Client: This site on the protein component of ribonuclease P from Actinomycetota is mostly small, greasy side chains on β-strands, with arginines around the edge. How does an antibody Fv get hold of that?

The target: MVVLVAPGSGTTAFVAGRRIGGAVHRNRARRILKAAWREVGTRAREGYDIAFVARGAIRGSKTQDLVAEMEELLTRAGVMGA

The starting design: VH: QVQLQESGPGLVKPSETLSLTCTVSGGSISSGYPWWGWIRQPPGKGLEWIGSIYYTGTTYYNPSLKSRVTISVDTSKNQFSLKMNSMTAADTAVYYCARDGGSFPYYSPDVMNDAFGYWGQGTLVTVSS VL: QSALTQPPSVSGAPGQRVAISCTGSSANTGRIFAIHWYQQLPRTAPKLLIYGSRRRASGVPDRFSGSQSGTSASLVITGLQPEDEADYFCQSTLIEELDVVFGTGTKVTVL

A model of the two together, with the target as the first chain:
Amino acid sequence: MVVLVAPGSGTTAFVAGRRIGGAVHRNRARRILKAAWREVGTRAREGYDIAFVARGAIRGSKTQDLVAEMEELLTRAGVMGA
Amino acid sequence: QVQLQESGPGLVKPSETLSLTCTVSGGSISSGYPWWGWIRQPPGKGLEWIGSIYYTGTTYYNPSLKSRVTISVDTSKNQFSLKMNSMTAADTAVYYCARDGGSFPYYSPDVMNDAFGYWGQGTLVTVSS
Amino acid sequence: QSALTQPPSVSGAPGQRVAISCTGSSANTGRIFAIHWYQQLPRTAPKLLIYGSRRRASGVPDRFSGSQSGTSASLVITGLQPEDEADYFCQSTLIEELDVVFGTGTKVTVL
């Protein structure tokens, strides 16, 4: 996945473009991104707007794979709390 | 304070390649894990993003330009560069290099900062026969 | 066809309020992230003014404010000063493509 981060009011977006495939694949990509965020986001700092952009590899991924990737990316970005 | 300075030819012939370098001073090009960008502005017109590079080499390009643009970074020289092939009169513009705003302490190749907080003074590039 | 449209010009007398809109096209609904704003004084480089839709950059007076609702954003200047006469650009990213786009630009004239 790729992540956009900006200071903001704490909104999130889950994006899956046509590069992912048809509507079924895009809907699944958004669902597993949302599911991963429900776990990771409980530890995120307030005051950031975040967009999660699915990449083609997500079609072979499970929610637990995205949890690990998302936590790593947001920790490196300084978005995760202590 | 980090400062940016564009350098390169002010005049390019049609069909030739533009080569510009942005020299970073007052700090390291890698400090704060920044994103670096190239933006241009035709005289009297608006701003057009050309592309961005993370200091380790990952790049994103404007889709309308990507077929003829290469952005690169040389951390040992504290510089990043733009090459643009097949120049035409429509490419006459002021070319700016820029750095992200640095509001977040840790960006990565997969975490983009799309705001530009620091700009060079710009260099006019004219494409003429 | 620009992804972000701004009025070509707005004007106001000193001390007045002006507002600059930045509107995403209907084709870009749901594809636009946070809106940033830049001030460009004549013959100078752009300067970041507002980032993350509403956060003022360092040194920017509080008479400048930003807001965003969906794909529409606004920059408001209250207490307009002669030095505010400049071009103003909004900027965002088209999320799917990770394509950075600038608005069409607005010239602010102080009467």

Consultant: It has to bury nonpolar surface while satisfying the polar groups nearby. Every structure and binding effect here is inferred by computation, not observed. H: and L: mark the binder's heavy and light chains, each numbered sequentially; unprefixed residues are the target's.

Client: H:Phe104 rests on Val5, Pro7 and Tyr48, H:Tyr106 on Arg76, and L:Leu98 on Val2 and Leu4. Is binding impaired by H:Phe104→Leu + H:Tyr106→Trp + L:Leu98→Asn?

Consultant: Yes, predicted binding is impaired, and no reliable pose emerges. Losing a ring and putting an amide against greasy residues could both contribute. The start remains the parent sequence.

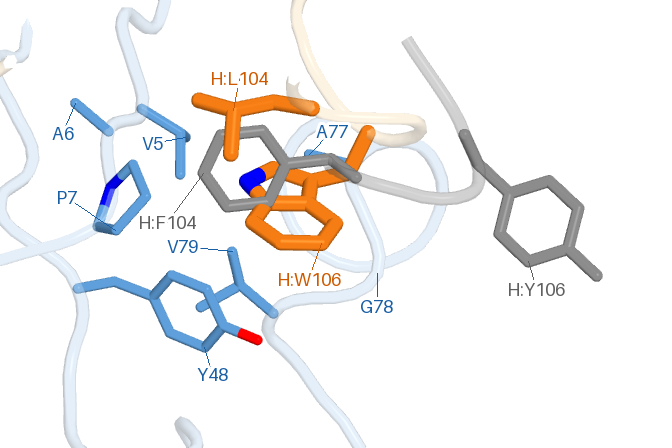
H:Phe104→Leu + H:Tyr106→Trp near Val5, Pro7, Tyr48 and Ala77, with old side chains gray, new ones orange and the target blue. The close-ups each come from a single predicted structure, whose polar contacts are dashed; the description keeps to bonds found in a majority of the models.

Client: L:Phe33 covers Leu4, Val5, Ala6, Asp49, Ile50 and Ala51. L:Ile95 meets Leu4, Val15 and Ala51, while H:Pro109 has no lasting contact. Would H:Pro109→Leu + L:Phe33→Trp + L:Ile95→Leu tighten or loosen the grip?

Consultant: Tighten it, by prediction, so this becomes the parent sequence. The pose shifts: L:Trp33 covers the same patch, L:Leu95 adds Val53, and H:Leu109 stays clear. L:Leu98 trades Leu4 for Val53, H:Tyr60 reaches Val2, and L:Glu97 meets Arg19. A broader ring may suit these small side chains, but no mutation earns separate credit.

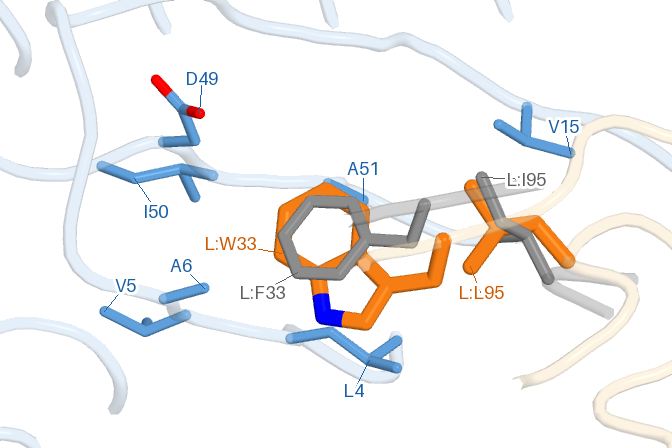
L:Phe33→Trp + L:Ile95→Leu beside Leu4, Val15 and Ala51.

Client: With L:Trp33 on that strand patch, would L:Trp33→Ile hurt how the binder sticks?

Consultant: Yes, it's predicted to hurt badly, leaving no dependable pose. Isoleucine is hydrophobic too, so the patch probably needs a ring's flat breadth.

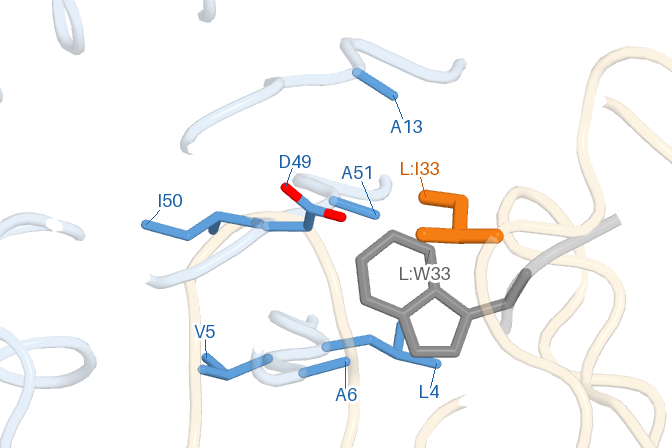
L:Trp33→Ile overlaid on the earlier pose, by Leu4, Ala6 and Ile50.

Client: L:Glu97 hydrogen-bonds to Arg18's backbone and forms a salt bridge with Arg19. L:Leu98 touches Val2 and Val53; H:Leu109 holds nothing. Is binding impaired by H:Leu109→Tyr + L:Glu97→Asp + L:Leu98→Phe?

Consultant: Yes, severely in the model, which cannot place the binder with confidence. The shorter acid or either added ring could be responsible.

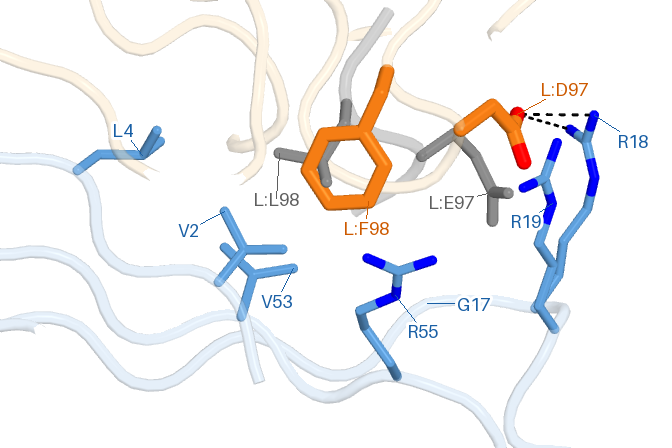
L:Leu98→Phe + L:Glu97→Asp near Val2, Arg19 and Val53.

Client: H:Tyr107 grazes Pro7, L:Gly52 grazes Ala6 and Pro7, and L:Trp33 covers its patch. Would H:Tyr107→His + L:Trp33→Tyr + L:Gly52→Lys tighten or loosen the grip?

Consultant: Loosen it greatly, the prediction says, with no settled pose. Lysine may crowd the space glycine leaves, and tyrosine brings a hydroxyl to a largely nonpolar surface.

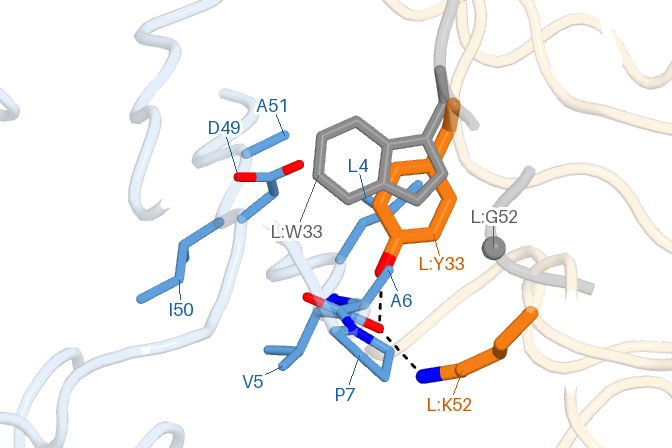
L:Trp33→Tyr + L:Gly52→Lys by Leu4, Ala6 and Pro7.

Client: H:Tyr106 now lacks a steady partner, H:Asp114 leans on Leu4, and L:Leu95 meets Leu4, Val15, Ala51 and Val53. Would H:Tyr106→Gln + H:Asp114→Val + L:Leu95→Phe hurt?

Consultant: Yes, it's expected to hurt a lot, and the pose is uncertain. Phenylalanine might overfill leucine's niche, though the heavy-chain mutations could matter as much.

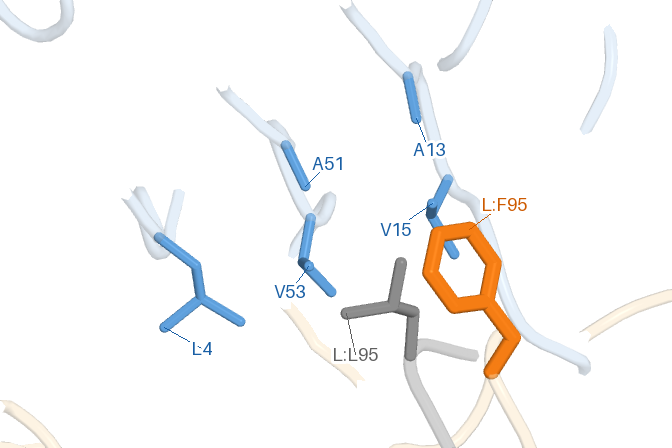
L:Leu95→Phe among Leu4, Val15, Ala51 and Val53.

Client: H:Val111 brushes Val5 and Ala77, L:Arg31 brushes Ala13 and Val15, and L:Glu97 pairs with Arg19. Is binding impaired by H:Val111→Asp + L:Arg31→Trp + L:Glu97→Asp?

Consultant: Yes, computed binding is impaired. In a shifted pose, H:Asp111 loses touch, L:Trp31 rests on Ala13, and L:Asp97 makes its salt bridge with Arg18 instead. L:Trp33 lets go of Asp49 and Ile50, so the new contacts may come at the central patch's expense.

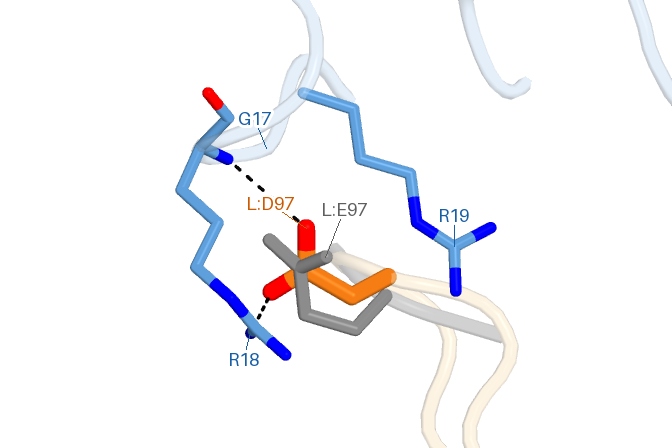
L:Glu97→Asp beside Gly17, Arg18 and Arg19.

Client: H:Asp110 has no stable contact, H:Met112 skims Val3 and Leu4, and L:Trp33 lies across the strands. Would H:Asp110→Phe + H:Met112→Val + L:Trp33→Phe tighten or loosen the grip?

Consultant: Loosen it, as modelled. Yet H:Phe110 gains Arg76, H:Val112 skims Val3, Leu4 and Val5, and L:Phe33 keeps tryptophan's partners. The contacts don't explain the decline.

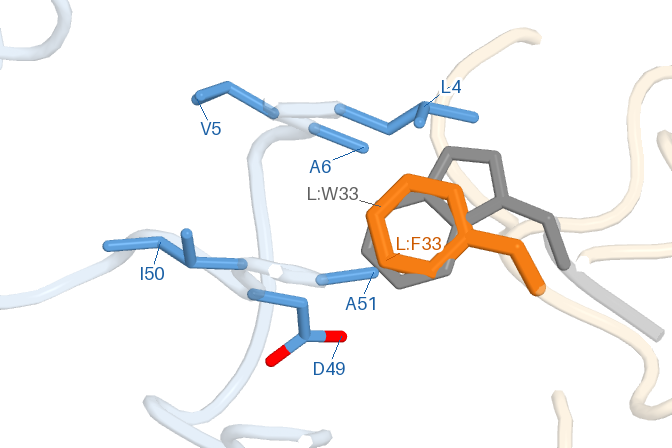
L:Trp33→Phe over Leu4, Ala6, Ile50 and Ala51.

Client: Still in that parent sequence, H:Tyr106 is free, H:Asp114 is on Leu4 and L:Trp33 is on its patch. Would H:Tyr106→Gln + H:Asp114→Glu + L:Trp33→Ala hurt?

Consultant: Yes, the predicted damage is large, with no trustworthy pose. A methyl group can hardly replace the ring, which fits the isoleucine result, although the other mutations aren't cleared.

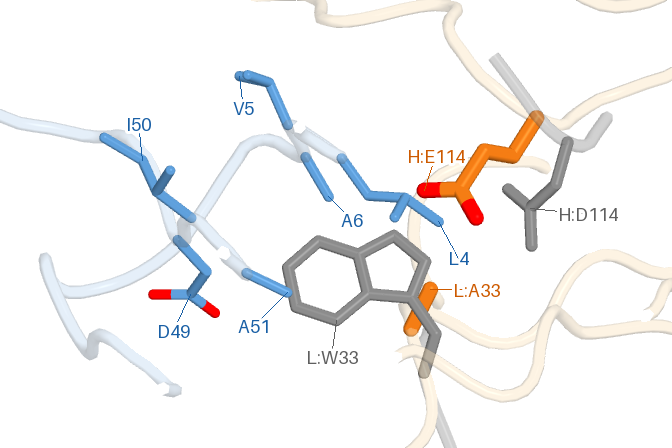
L:Trp33→Ala + H:Asp114→Glu superposed on the earlier pose, near Leu4, Val5 and Ile50.

Client: H:Tyr107 just reaches Pro7, H:Asp110 has no regular partner, and L:Thr93 sits against Leu4. Is binding impaired by H:Tyr107→Val + H:Asp110→Trp + L:Thr93→Phe?

Consultant: Yes, heavily by prediction, and the binder finds no clear placement. Perhaps there is no room for another ring beside Leu4.

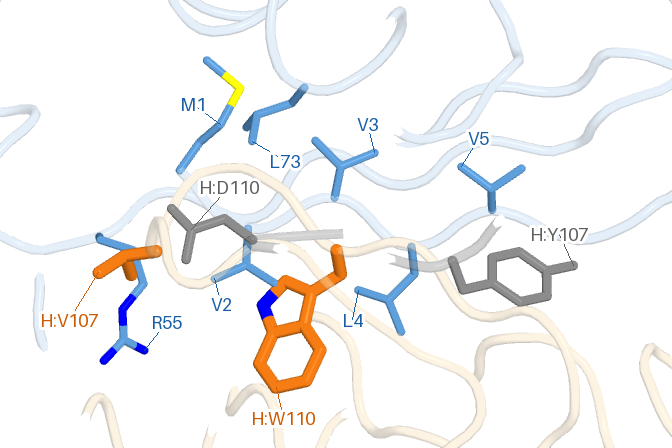
H:Asp110→Trp + H:Tyr107→Val set onto the earlier pose, near Val3, Leu4 and Leu73.

Client: H:Tyr106 makes no consistent contact. Would H:Tyr106→His alone tighten or loosen the grip?

Consultant: Tighten it greatly, according to the model, making this the parent sequence. Histidine has no steady contact either, and L:Glu97 stops packing against Arg19, so contacts don't account for the gain. An effect on the shape of its loop, CDR-H3, is one guess.

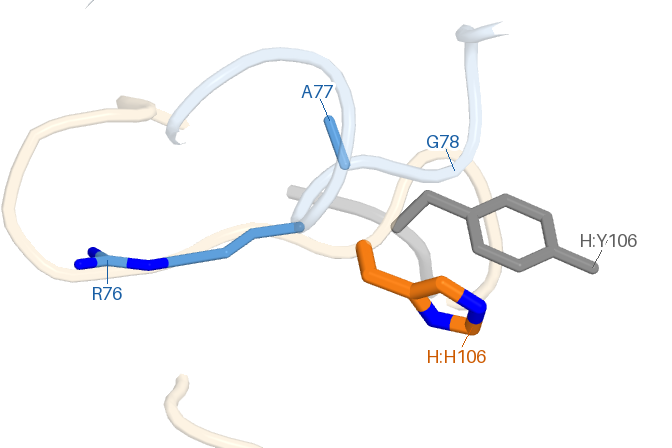
H:Tyr106→His with Arg76, Ala77 and Gly78.

Client: With H:His106 likewise off the target, would H:His106→Val hurt?

Consultant: Yes, it's predicted to hurt. Valine only glances off Arg45. Since histidine beats both a larger and a smaller residue, simply shedding bulk seems not to be the reason.

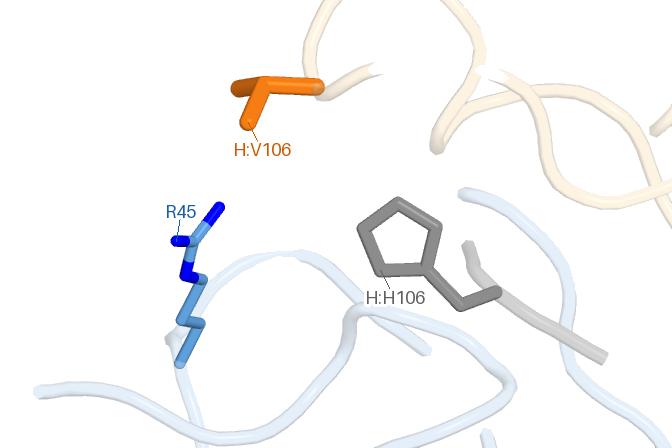
H:His106→Val near Arg45, with the old binder laid over the new pose.

Client: H:Tyr60 rests on Val2, H:Tyr107 is now disengaged, and H:Val111 brushes Val5 and Ala77. Is binding impaired by H:Tyr60→Leu + H:Tyr107→Gly + H:Val111→Thr?

Consultant: Not at all; predicted binding is enhanced, and this design becomes the parent sequence. H:Leu60 grazes Arg55 while H:Trp35 takes over Val2. H:Gly107 stays clear, and H:Thr111 adds a light touch on Tyr48. Trimming these rings may let the loops settle, but the individual effects are unresolved.

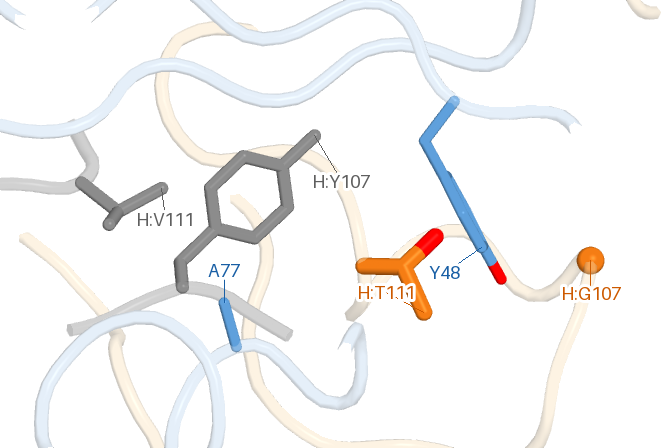
H:Val111→Thr + H:Tyr107→Gly near Tyr48 and Ala77, with the old binder fitted to the new pose.

Client: H:Tyr33 lies against Val3, Leu73, Arg76 and Ala77. It hydrogen-bonds to Val3's backbone, and its own backbone bonds to Arg76's. Would H:Tyr33→Ser tighten or loosen the grip?

Consultant: Neither, likely; the prediction hardly moves, so the parent sequence stands. Serine gives up Val3 and Leu73 but keeps Arg76, Ala77 and the backbone bond, while H:Thr111 packs against Tyr48. This ring appears dispensable despite its contacts.

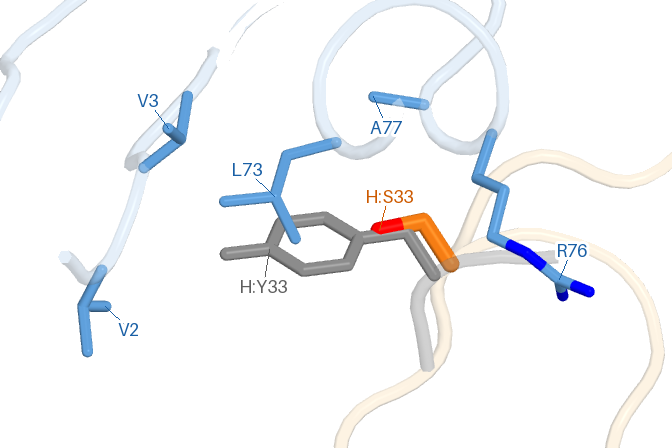
H:Tyr33→Ser by Val3, Leu73, Arg76 and Ala77.

Client: H:Tyr33 has those same partners, H:Thr59 skims Arg55, and H:Ser103 has none. Would H:Tyr33→Ser + H:Thr59→Asp + H:Ser103→Asn hurt?

Consultant: No, likely no real effect on predicted binding, and it isn't adopted. H:Ser33 touches Arg76 and Ala77 without the backbone bond, H:Asp59 gains a backbone hydrogen bond with Arg55, and H:Asn103 stays free. Such peripheral bonds may be worth little against competing water.

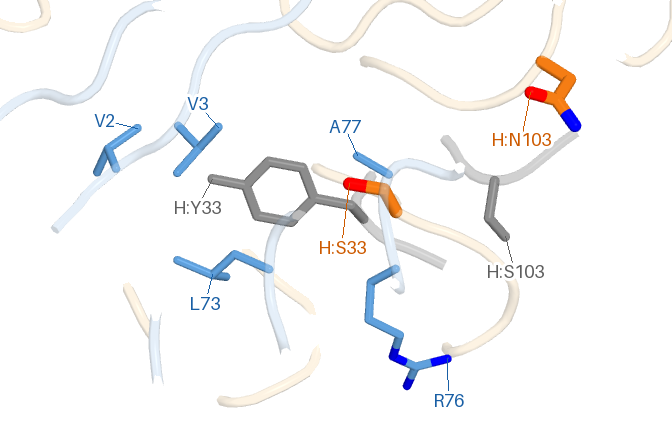
H:Tyr33→Ser + H:Ser103→Asn near Val3, Leu73 and Arg76.

Client: H:Gly102 grazes Ala77, H:Ser103 is unengaged, and L:Trp33 spans the strands. Is binding impaired by H:Gly102→Met + H:Ser103→Gln + L:Trp33→Phe?

Consultant: No, it's about preserved in the model; the parent sequence stays. Neither new heavy-chain residue holds the target, and L:Phe33 covers the whole patch. H:Tyr54 gains a hydrogen bond to Arg76, while H:Asp114 leaves Leu4. Phenylalanine seems an adequate ring, at least in this company.

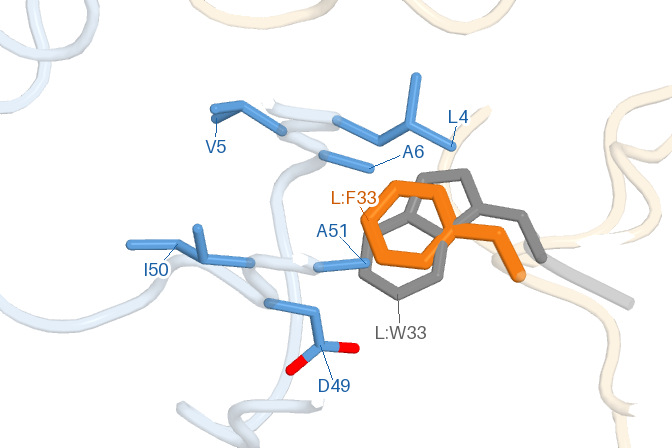
L:Trp33→Phe against Leu4, Val5, Ile50 and Ala51.

Client: From L:Trp33 on that same patch, would L:Trp33→Tyr alone tighten or loosen the grip?

Consultant: Loosen it sharply, by prediction. Tyrosine touches the same residues, but the pose moves: H:Asn113 loses Leu4 and its bond to Val5's backbone, and H:Tyr33 slides from Arg76 toward Glu69 and Glu72. With phenylalanine tolerated, the hydroxyl is the likely culprit, perhaps through crowding or the cost of burying it.

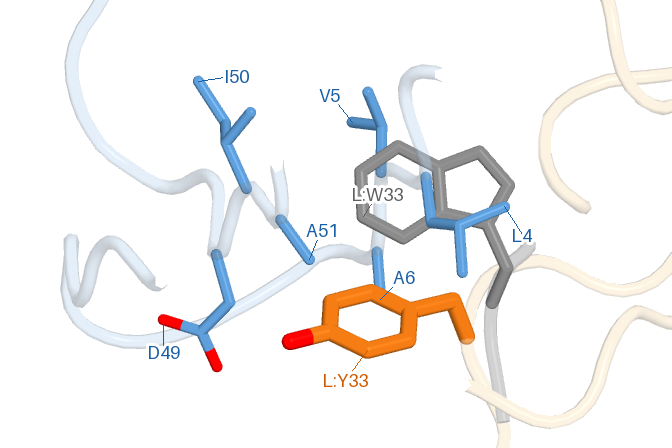
L:Trp33→Tyr by Leu4, Val5 and Asp49, with the old binder placed on the new pose.

Client: Which design comes out best overall?

Consultant: The one carrying H:Tyr60→Leu + H:Tyr106→His + H:Tyr107→Gly + H:Pro109→Leu + H:Val111→Thr + L:Phe33→Trp + L:Ile95→Leu. It is predicted to bind far better than the start, with a confidently modelled interface.

Its sequence: VH: QVQLQESGPGLVKPSETLSLTCTVSGGSISSGYPWWGWIRQPPGKGLEWIGSIYYTGTTLYNPSLKSRVTISVDTSKNQFSLKMNSMTAADTAVYYCARDGGSFPHGSLDTMNDAFGYWGQGTLVTVSS VL: QSALTQPPSVSGAPGQRVAISCTGSSANTGRIWAIHWYQQLPRTAPKLLIYGSRRRASGVPDRFSGSQSGTSASLVITGLQPEDEADYFCQSTLLEELDVVFGTGTKVTVL

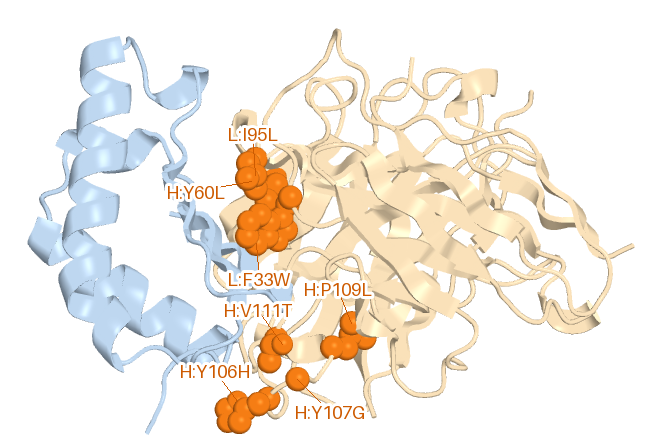
The whole final complex, target pale blue and binder pale orange, with side chains that differ from the start as orange spheres.

Client: So what does this target want from a binder?

Consultant: The predictions favor a broad, nonpolar ring across Leu4 to Ala6 and Asp49 to Ala51: L:Trp33, or possibly phenylalanine. Around it, they favor modest side chains, with L:Thr93 on Leu4, L:Leu95 on Leu4, Val15 and Ala51, and L:Leu98 on Val2 and Val53. H:Asn113 supplies hydrogen bonds to the backbone of Val3 and Val5, and CDR-H1 holds Arg76 largely through backbone bonds, with little apparent need for H:Tyr33's ring. H:His106 is favored without any steady contact.

They argue against tyrosine or an aliphatic side chain in place of L:Trp33. Rings replacing L:Thr93, L:Leu95 or L:Leu98, and aspartate replacing L:Glu97, also fare poorly, though only in combinations, so those cautions are less certain.